Scientist: The target is a beta-lactamase-inhibitor-like PepSY-like domain-containing protein from Deminuibacter soli: MTTAAFADGKVNAKALNHFKTNFKNAEGVEWKNNADYTRASFTWNNQHMEVFYDENGEILASSRAITLKELPINAQAKLDGKYSEYTATEAIELNSEKDGMSYYVSLVKDNTKLVLQIATDGSMSIFKKSHL

The starting binder is a nanobody: QVQLQESGGGLVQPGGSLRLSCAASGSIPVNAVLGWYRQPPGKQREWVATIIILFGISYADSVKGRFAISRDNAKNTVYLQMNDLKPEDTAVYYCNAEYGSDDSWGQGTQVTVSS

Structure prediction before any mutation:
């Protein structure tokens, strides 16, 4: 099944019902279907969100663009210390049924880009390091 | 805007293996949905495999147990390992990345399985 170009009313009814109930006032909603998921991309409370539903309308995973102030407080402190010379360019909250909640922060310094994976207890690991 | 380029296609005998690579020009977003699709001769493009937000992997029934999708975040690359290839796997293979409202597709790489 192709993506959103065919969202002419072929959204899973259970996913649509959950969405309408839980994300009132969502803006710019786009739906995409695949063989094994239904995806909603939208803005809610001024934050970009993506929600993935299974065939039963249950949430498989979601992502939310966040600010650094929404990270665990000890992670914020580590960013201000160890990574004080980096500029944060993006922060994302990921939640999945399988793995629970985690955060990803993109940092840039000179020609180096880091993506940190941050757990809910504030512990960090390097998810990705690249040179720009 | 992520640009994608597939490689690794070619001619292979039935039962053989190939590994397709999809290199991205720029960071693939952490929350991207990554996939492989294929277009057999004279047919419509069909789904092959998907990675959903770092943790969900699924496959079309026709390739389950023979194909494996993976990603290497450090190399900014998505792979499709294809084993036990059959003539019906002959197609142009495309990689795809979805993030937010954006869709990126590669130009495709030809895989031909012929005895």
């Amino acid at each position: 099944m192709t993506t959103a170009a065919f969202a002419d009313g072929k959204v899973n009814a259970k996913a649509l019902n959950h969405f309408k109930t839980n994300f009132k006032n969502a803006e710019g909603v786009e739906w995409k279907n695949n063989a094994d998921y239904t995806r909603a991309s939208f803005t809610w409370n001024n934050q970009h969100m993506e929600v993935f539903y299974d065939e039963n309308g249950e949430i498989l995973a979601s992502s939310r663009a966040i600010t650094l102030k929404e990270l665990p407080i000890n992670a914020q402190a580590k960013l201000d210390g160890k990574y004080s010379e980096y500029t944060a360019t993006e922060a994302i909250e990921l939640n999945s049924e399988k793995d629970g909640m985690s955060y990803y922060v993109s940092l840039v310094k000179d020609n180096t880009k880091l993506v940190l994976q941050i757990a809910t207890d504030g512990s960090m690991s390097i998810f990705k390091k690249s040179h720009l | 805007q992520v640009q994608l380029q597939e490689s690794g296609g070619g001619l292979v005998q039935p039962g053989g293996s190939l590994r397709l690579s999809c290199a991205a020009s720029g960071s693939i977003p952490v929350n991207a949905v990554l996939g492989w699709y294929r277009q057999p001769p004279g047919k419509q493009r069909e789904w092959v495999a998907t990675i959903i937000i770092l943790f969900g992997i699924s496959y079309a029934d026709s390739v389950k147990g023979r194909f494996a999708i993976s990603r290497d975040n450090a190399k900014n690359t998505v792979y499709l390992q294809m084993n036990d290839l059959k003539p019906e796997d002959t197609a142009v293979y495309y990689c795809n990345a979805e993030y937010g409202s954006d869709d990126s597709w590669g130009q495709g790489t030809q895989v031909t399985v012929s005895s």

How does it sit?

Colleague: Every structure and outcome here is a prediction, not a measurement. With each chain numbered sequentially, the binder lies mostly across the target's strands. CDR1 and CDR2 rest on target Tyr37, Phe52, Leu94, Tyr104 and Phe127, while CDR3 forms salt bridges with target Lys32 and Arg39.

Scientist: Is V30P, in CDR1, a gain or a loss for binding?

Colleague: A predicted loss. Binder Val30 packs against target Tyr104, whereas the proline variant has no reliable placement. Proline may restrict the loop in a way this interface tolerates poorly.

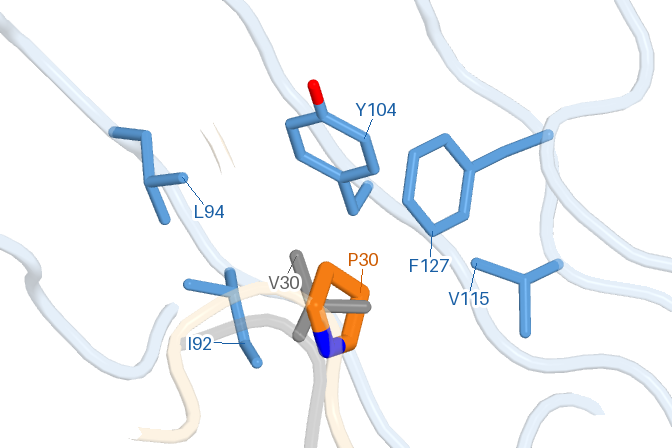
V30P near target Leu94, Tyr104 and Phe127, with the old side chain gray, the new one orange and target residues blue. In every panel, a dashed line is a polar contact in that particular model; a bond that most other predictions lack is treated as absent in the text.

Scientist: Would I52L, in CDR2, outcompete the incumbent, our best design so far?

Colleague: No, it is expected to lose. Binder Ile52 lies against target Tyr37 and Phe52, and with leucine the pose becomes uncertain. Both are equally large, so branching probably matters.

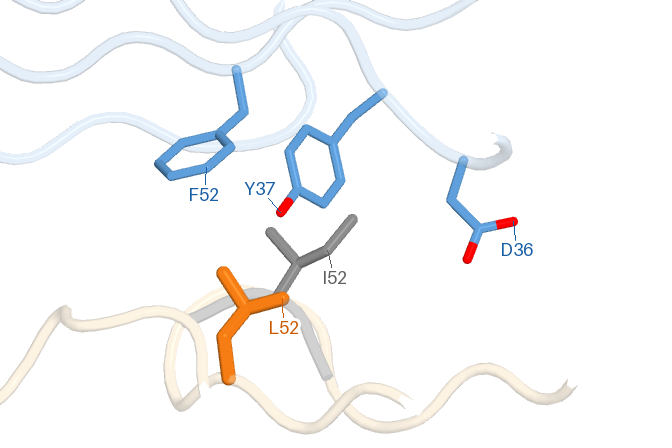
I52L near target Asp36, Tyr37 and Phe52.

Scientist: With D103N, in CDR3, does the binder hold on any differently?

Colleague: Yes, its modelled hold weakens. Binder Asp103 pairs with target Lys32. Neutral asparagine cannot form that salt bridge, which may be why no dependable pose emerges.

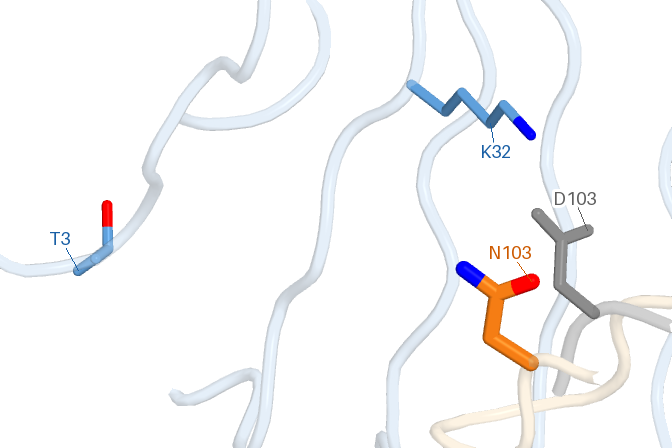
D103N near target Thr3 and Lys32.

Scientist: Do I53K and Y99N together improve recognition?

Colleague: No, predicted recognition worsens sharply, with no convincing pose. Binder Ile53 in CDR2 contacts target Phe52 and Leu94, while binder Tyr99 in CDR3 only grazes target Arg39 and Glu50. Burying lysine's charge could be costly, but neither mutation is isolated.

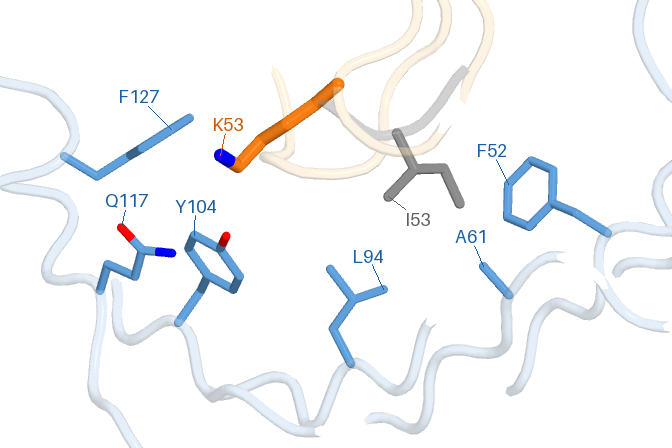
I53K near target Phe52, Ala61 and Leu94.

Scientist: Would binding suffer with N31L, in CDR1?

Colleague: Yes, it is predicted to suffer. Binder Asn31 hydrogen-bonds to target Ser63. Leucine's side chain cannot, perhaps explaining why this variant cannot be placed with confidence.

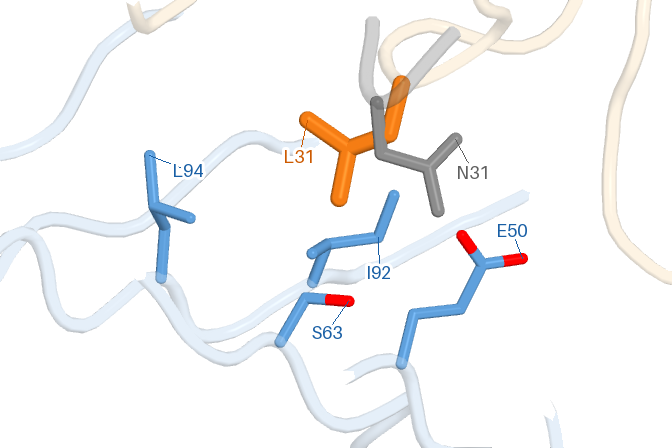
N31L near target Ser63, Ile92 and Leu94.

Scientist: Is I53F favourable or unfavourable?

Colleague: Favourable, as computed, and it becomes the incumbent. The ring keeps isoleucine's contacts with target Phe52 and Leu94 and also reaches Ala61, Ser62 and Ser63. Binder Val30 gains target Leu94, and binder Tyr99 hydrogen-bonds to target Glu90. Broader packing apparently outweighs the hydrogen bonds lost to target Lys113, Ser63 and Glu50.

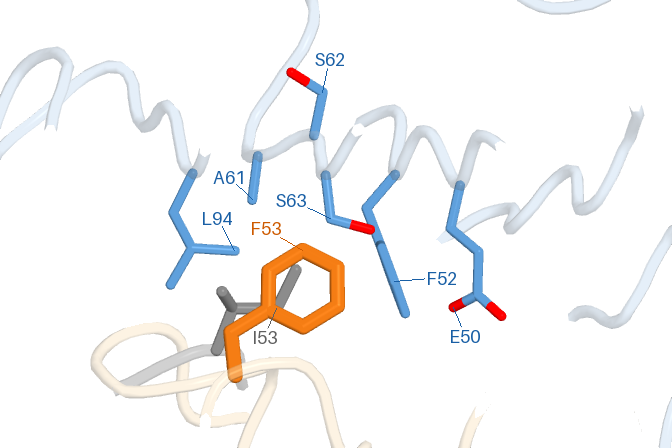
I53F near target Phe52, Ala61, Ser62, Ser63 and Leu94.

Scientist: With Phe53 in the binder, is V30P a gain or a loss?

Colleague: Seemingly a wash in the predictions, so valine stays. Proline keeps target Tyr104 and Phe127 but gives up Leu94. Binder Leu54 and Phe55 shed some packing, while binder Ala74 gains a backbone hydrogen bond to target Lys128. Perhaps the better-anchored CDR2 now makes proline tolerable.

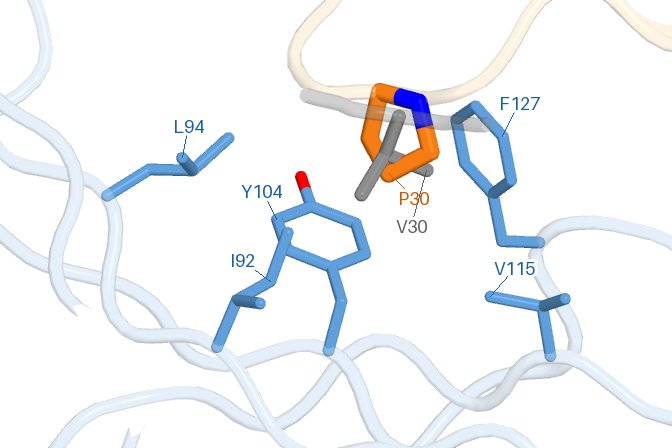
V30P near target Leu94, Tyr104 and Phe127.

Scientist: Would T50M with S58G outcompete the incumbent?

Colleague: No, it is expected to lose badly, and has no trustworthy pose. Around CDR2, binder Thr50 hydrogen-bonds to target Tyr37, and binder Ser58 to target Asp36. Removing both hydroxyls plausibly frees this edge, though their separate effects are unknown.

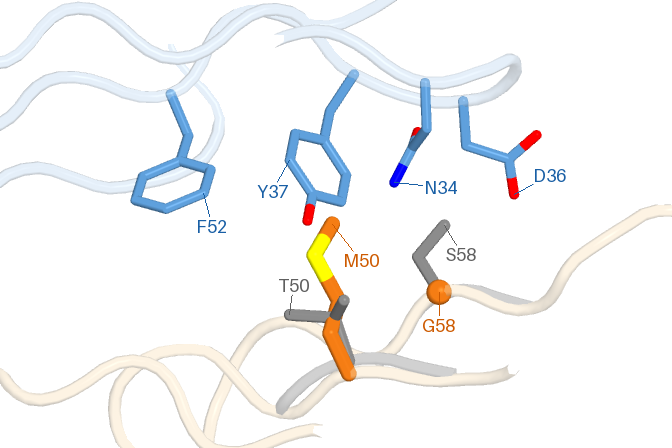
T50M and S58G, laid onto the earlier design's pose, near target Asp36 and Tyr37.

Scientist: Does Y99R change the binder's hold?

Colleague: Yes, the modelled hold improves, and arginine is carried forward. Tyrosine's hydrogen bond to target Glu90 becomes a salt bridge, so complementary charge likely helps. Binder Asn31 also regains its bond to target Ser63, and the backbone of binder Gly100 bonds to target Arg39 and Glu50.

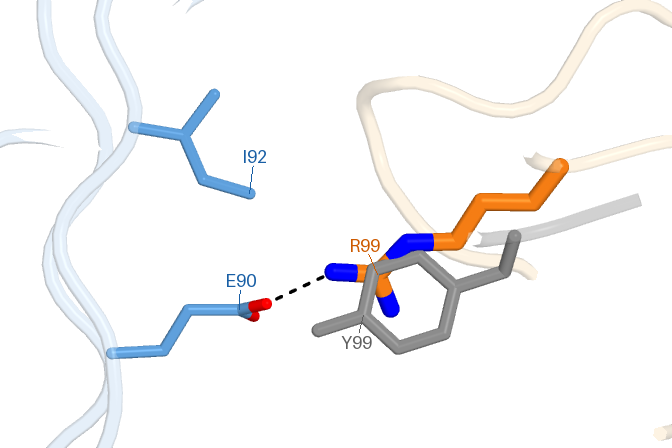
Y99R near target Glu90 and Ile92.

Scientist: Do S27E and V30S, both in CDR1, improve recognition?

Colleague: No, predicted recognition worsens. Binder Glu27 trades serine's hydrogen bond to target Lys128 for a salt bridge with Lys113. Binder Ser30 loses target Leu94, and binder Asn31 loses its bond to target Ser63. Polar serine may suit the hydrophobic patch poorly, but either mutation could be responsible.

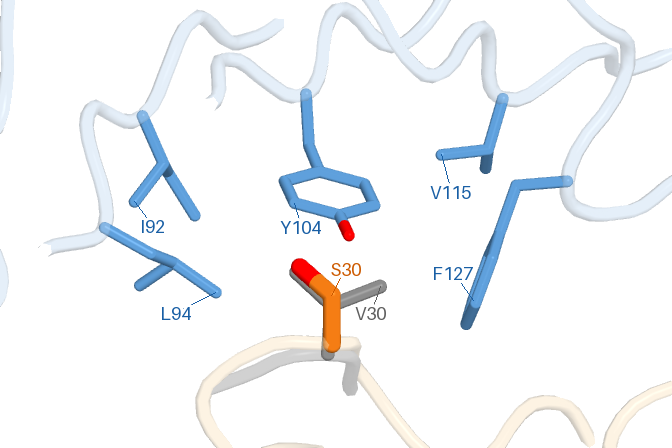
V30S near target Leu94, Tyr104 and Phe127.

Scientist: Would binding suffer with T50R?

Colleague: No, it is predicted to hold steady, and the incumbent stays. Binder Thr50 by now hydrogen-bonds to target Asp36. Arginine makes that a salt bridge and lies along target Asn34 and Tyr37. However, the binder's own Tyr37 loses its hydrogen bond to target Asn34, possibly cancelling the benefit.

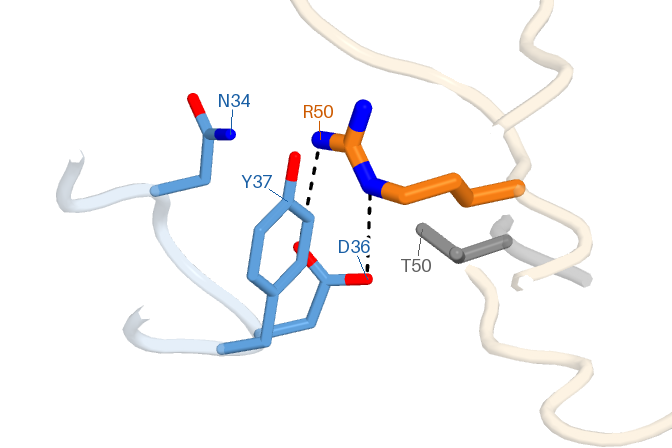
T50R near target Asn34, Asp36 and Tyr37.

Scientist: Is G56T, in CDR2, favourable or unfavourable?

Colleague: Favourable in the model, so it is kept. Glycine has no persistent contact, and threonine merely brushes target Leu60, Ala61 and Ser96, while binder Asn31 loses its bond to target Ser63. These contacts hardly explain the gain; threonine might steady the loop.

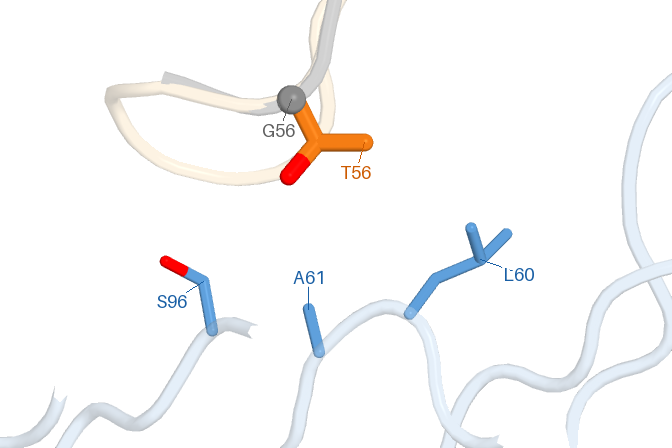
G56T near target Leu60, Ala61 and Ser96.

Scientist: Is R99L a gain or a loss?

Colleague: A predicted loss. The salt bridge to target Glu90 disappears, and leucine finds no lasting contact. That supports the idea that this binder position benefits from positive charge.

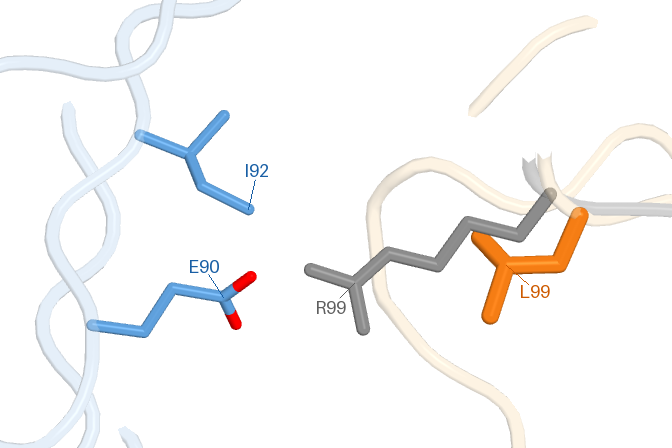
R99L near target Glu90 and Ile92.

Scientist: Would T50R with F55D outcompete the incumbent?

Colleague: Yes, it is expected to, and both are carried forward. Binder Arg50 again pairs with target Asp36. In CDR2, binder Phe55 lies against target Ser96 and Asp99; aspartate instead hydrogen-bonds to Ser96 and contacts Lys98 and Asp99, despite sharing the latter's charge. T50R alone looks neutral, which points toward F55D, but that comparison predates G56T, so the credit stays with the pair.

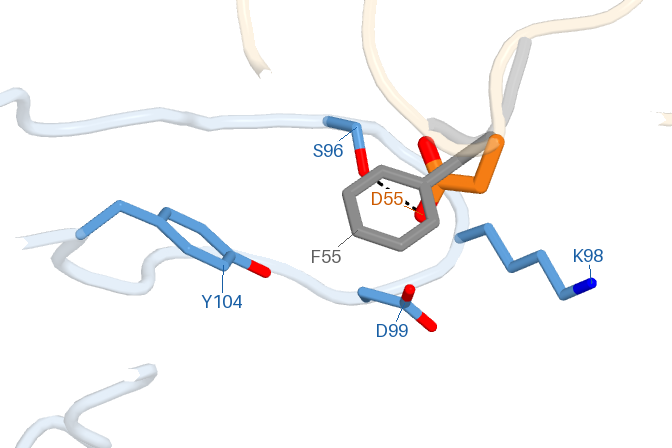
F55D near target Ser96, Lys98 and Asp99.

Scientist: Does G100D, in CDR3, change the hold?

Colleague: Not really; the predicted hold is about the same, so glycine stays. The backbone bond to target Arg39 survives. Aspartate adds a hydrogen bond to target His48 but approaches the negative Glu50, and the effects may cancel.

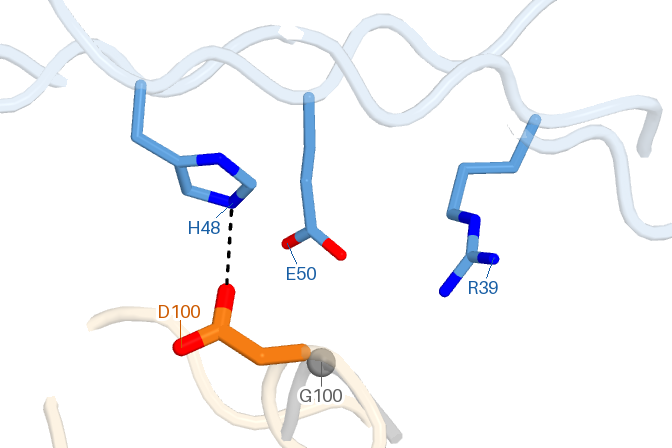
G100D near target Arg39, His48 and Glu50.

Scientist: Do L54G and D55V together improve recognition?

Colleague: No, predicted recognition is much worse. Binder Leu54 nestles against target Leu94, Tyr104 and Phe127, and glycine loses all of that. Binder Val55 cannot hydrogen-bond to target Ser96 as aspartate does, and only skims the area. Binder Val30, Asn31 and Asn73 lose contacts too. The missing hydrophobic packing is a likely cause, though the mutations are not separated.

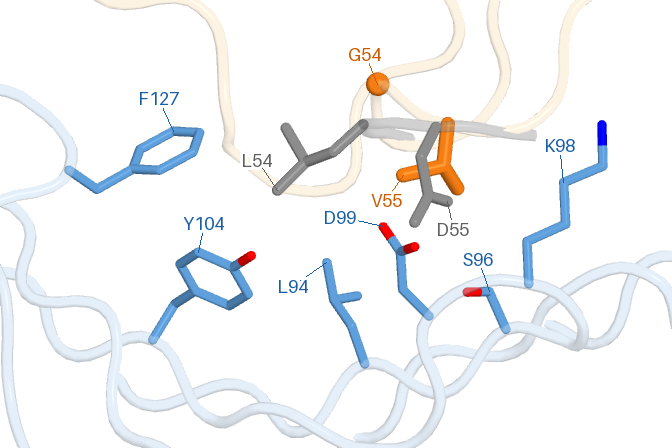
L54G and D55V near target Leu94, Ser96, Tyr104 and Phe127.

Scientist: Which design is best overall?

Colleague: The one carrying T50R, I53F, F55D, G56T and Y99R. It is predicted to bind far better than the start, with a confidently modelled interface: QVQLQESGGGLVQPGGSLRLSCAASGSIPVNAVLGWYRQPPGKQREWVARIIFLDTISYADSVKGRFAISRDNAKNTVYLQMNDLKPEDTAVYYCNAERGSDDSWGQGTQVTVSS

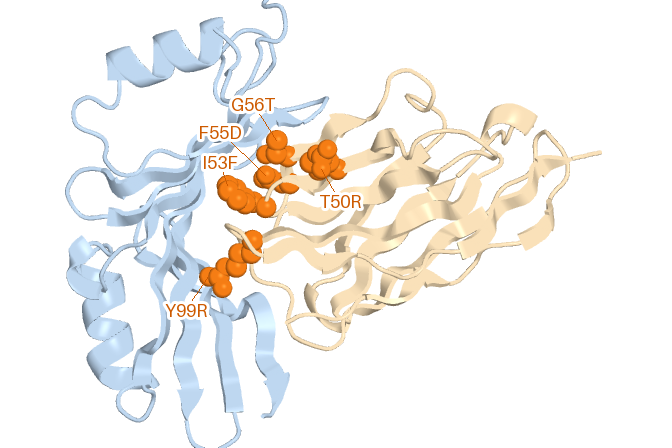
The final complex, with the target pale blue, the binder pale orange and side chains that differ from the start as orange spheres.

Scientist: So what does this target want from a binder?

Colleague: The predictions favour a hydrophobic centre: binder Ile52 against target Tyr37 and Phe52, aromatic Phe53 spanning target Phe52 to Leu94, and binder Val30 and Leu54 covering target Leu94, Tyr104 and Phe127.

Around that, they favour polar partners: binder Arg99 for target Glu90, binder Glu98 for target Lys32, and binder Arg50 and Ser58 for target Asp36. Binder Asp55 by target Ser96 is supported only together with Arg50. Threonine beats glycine at binder position 56.

They disfavour leucine at binder position 99 and, in the starting design, leucine at 31 or 52 and asparagine at 103. Paired mutations also caution against adding charge to the centre, stripping its side chains, or removing the hydroxyls facing target Asp36 and Tyr37. A new salt bridge or hydrogen bond is not enough on its own, since it may displace another contact or bring like charges together.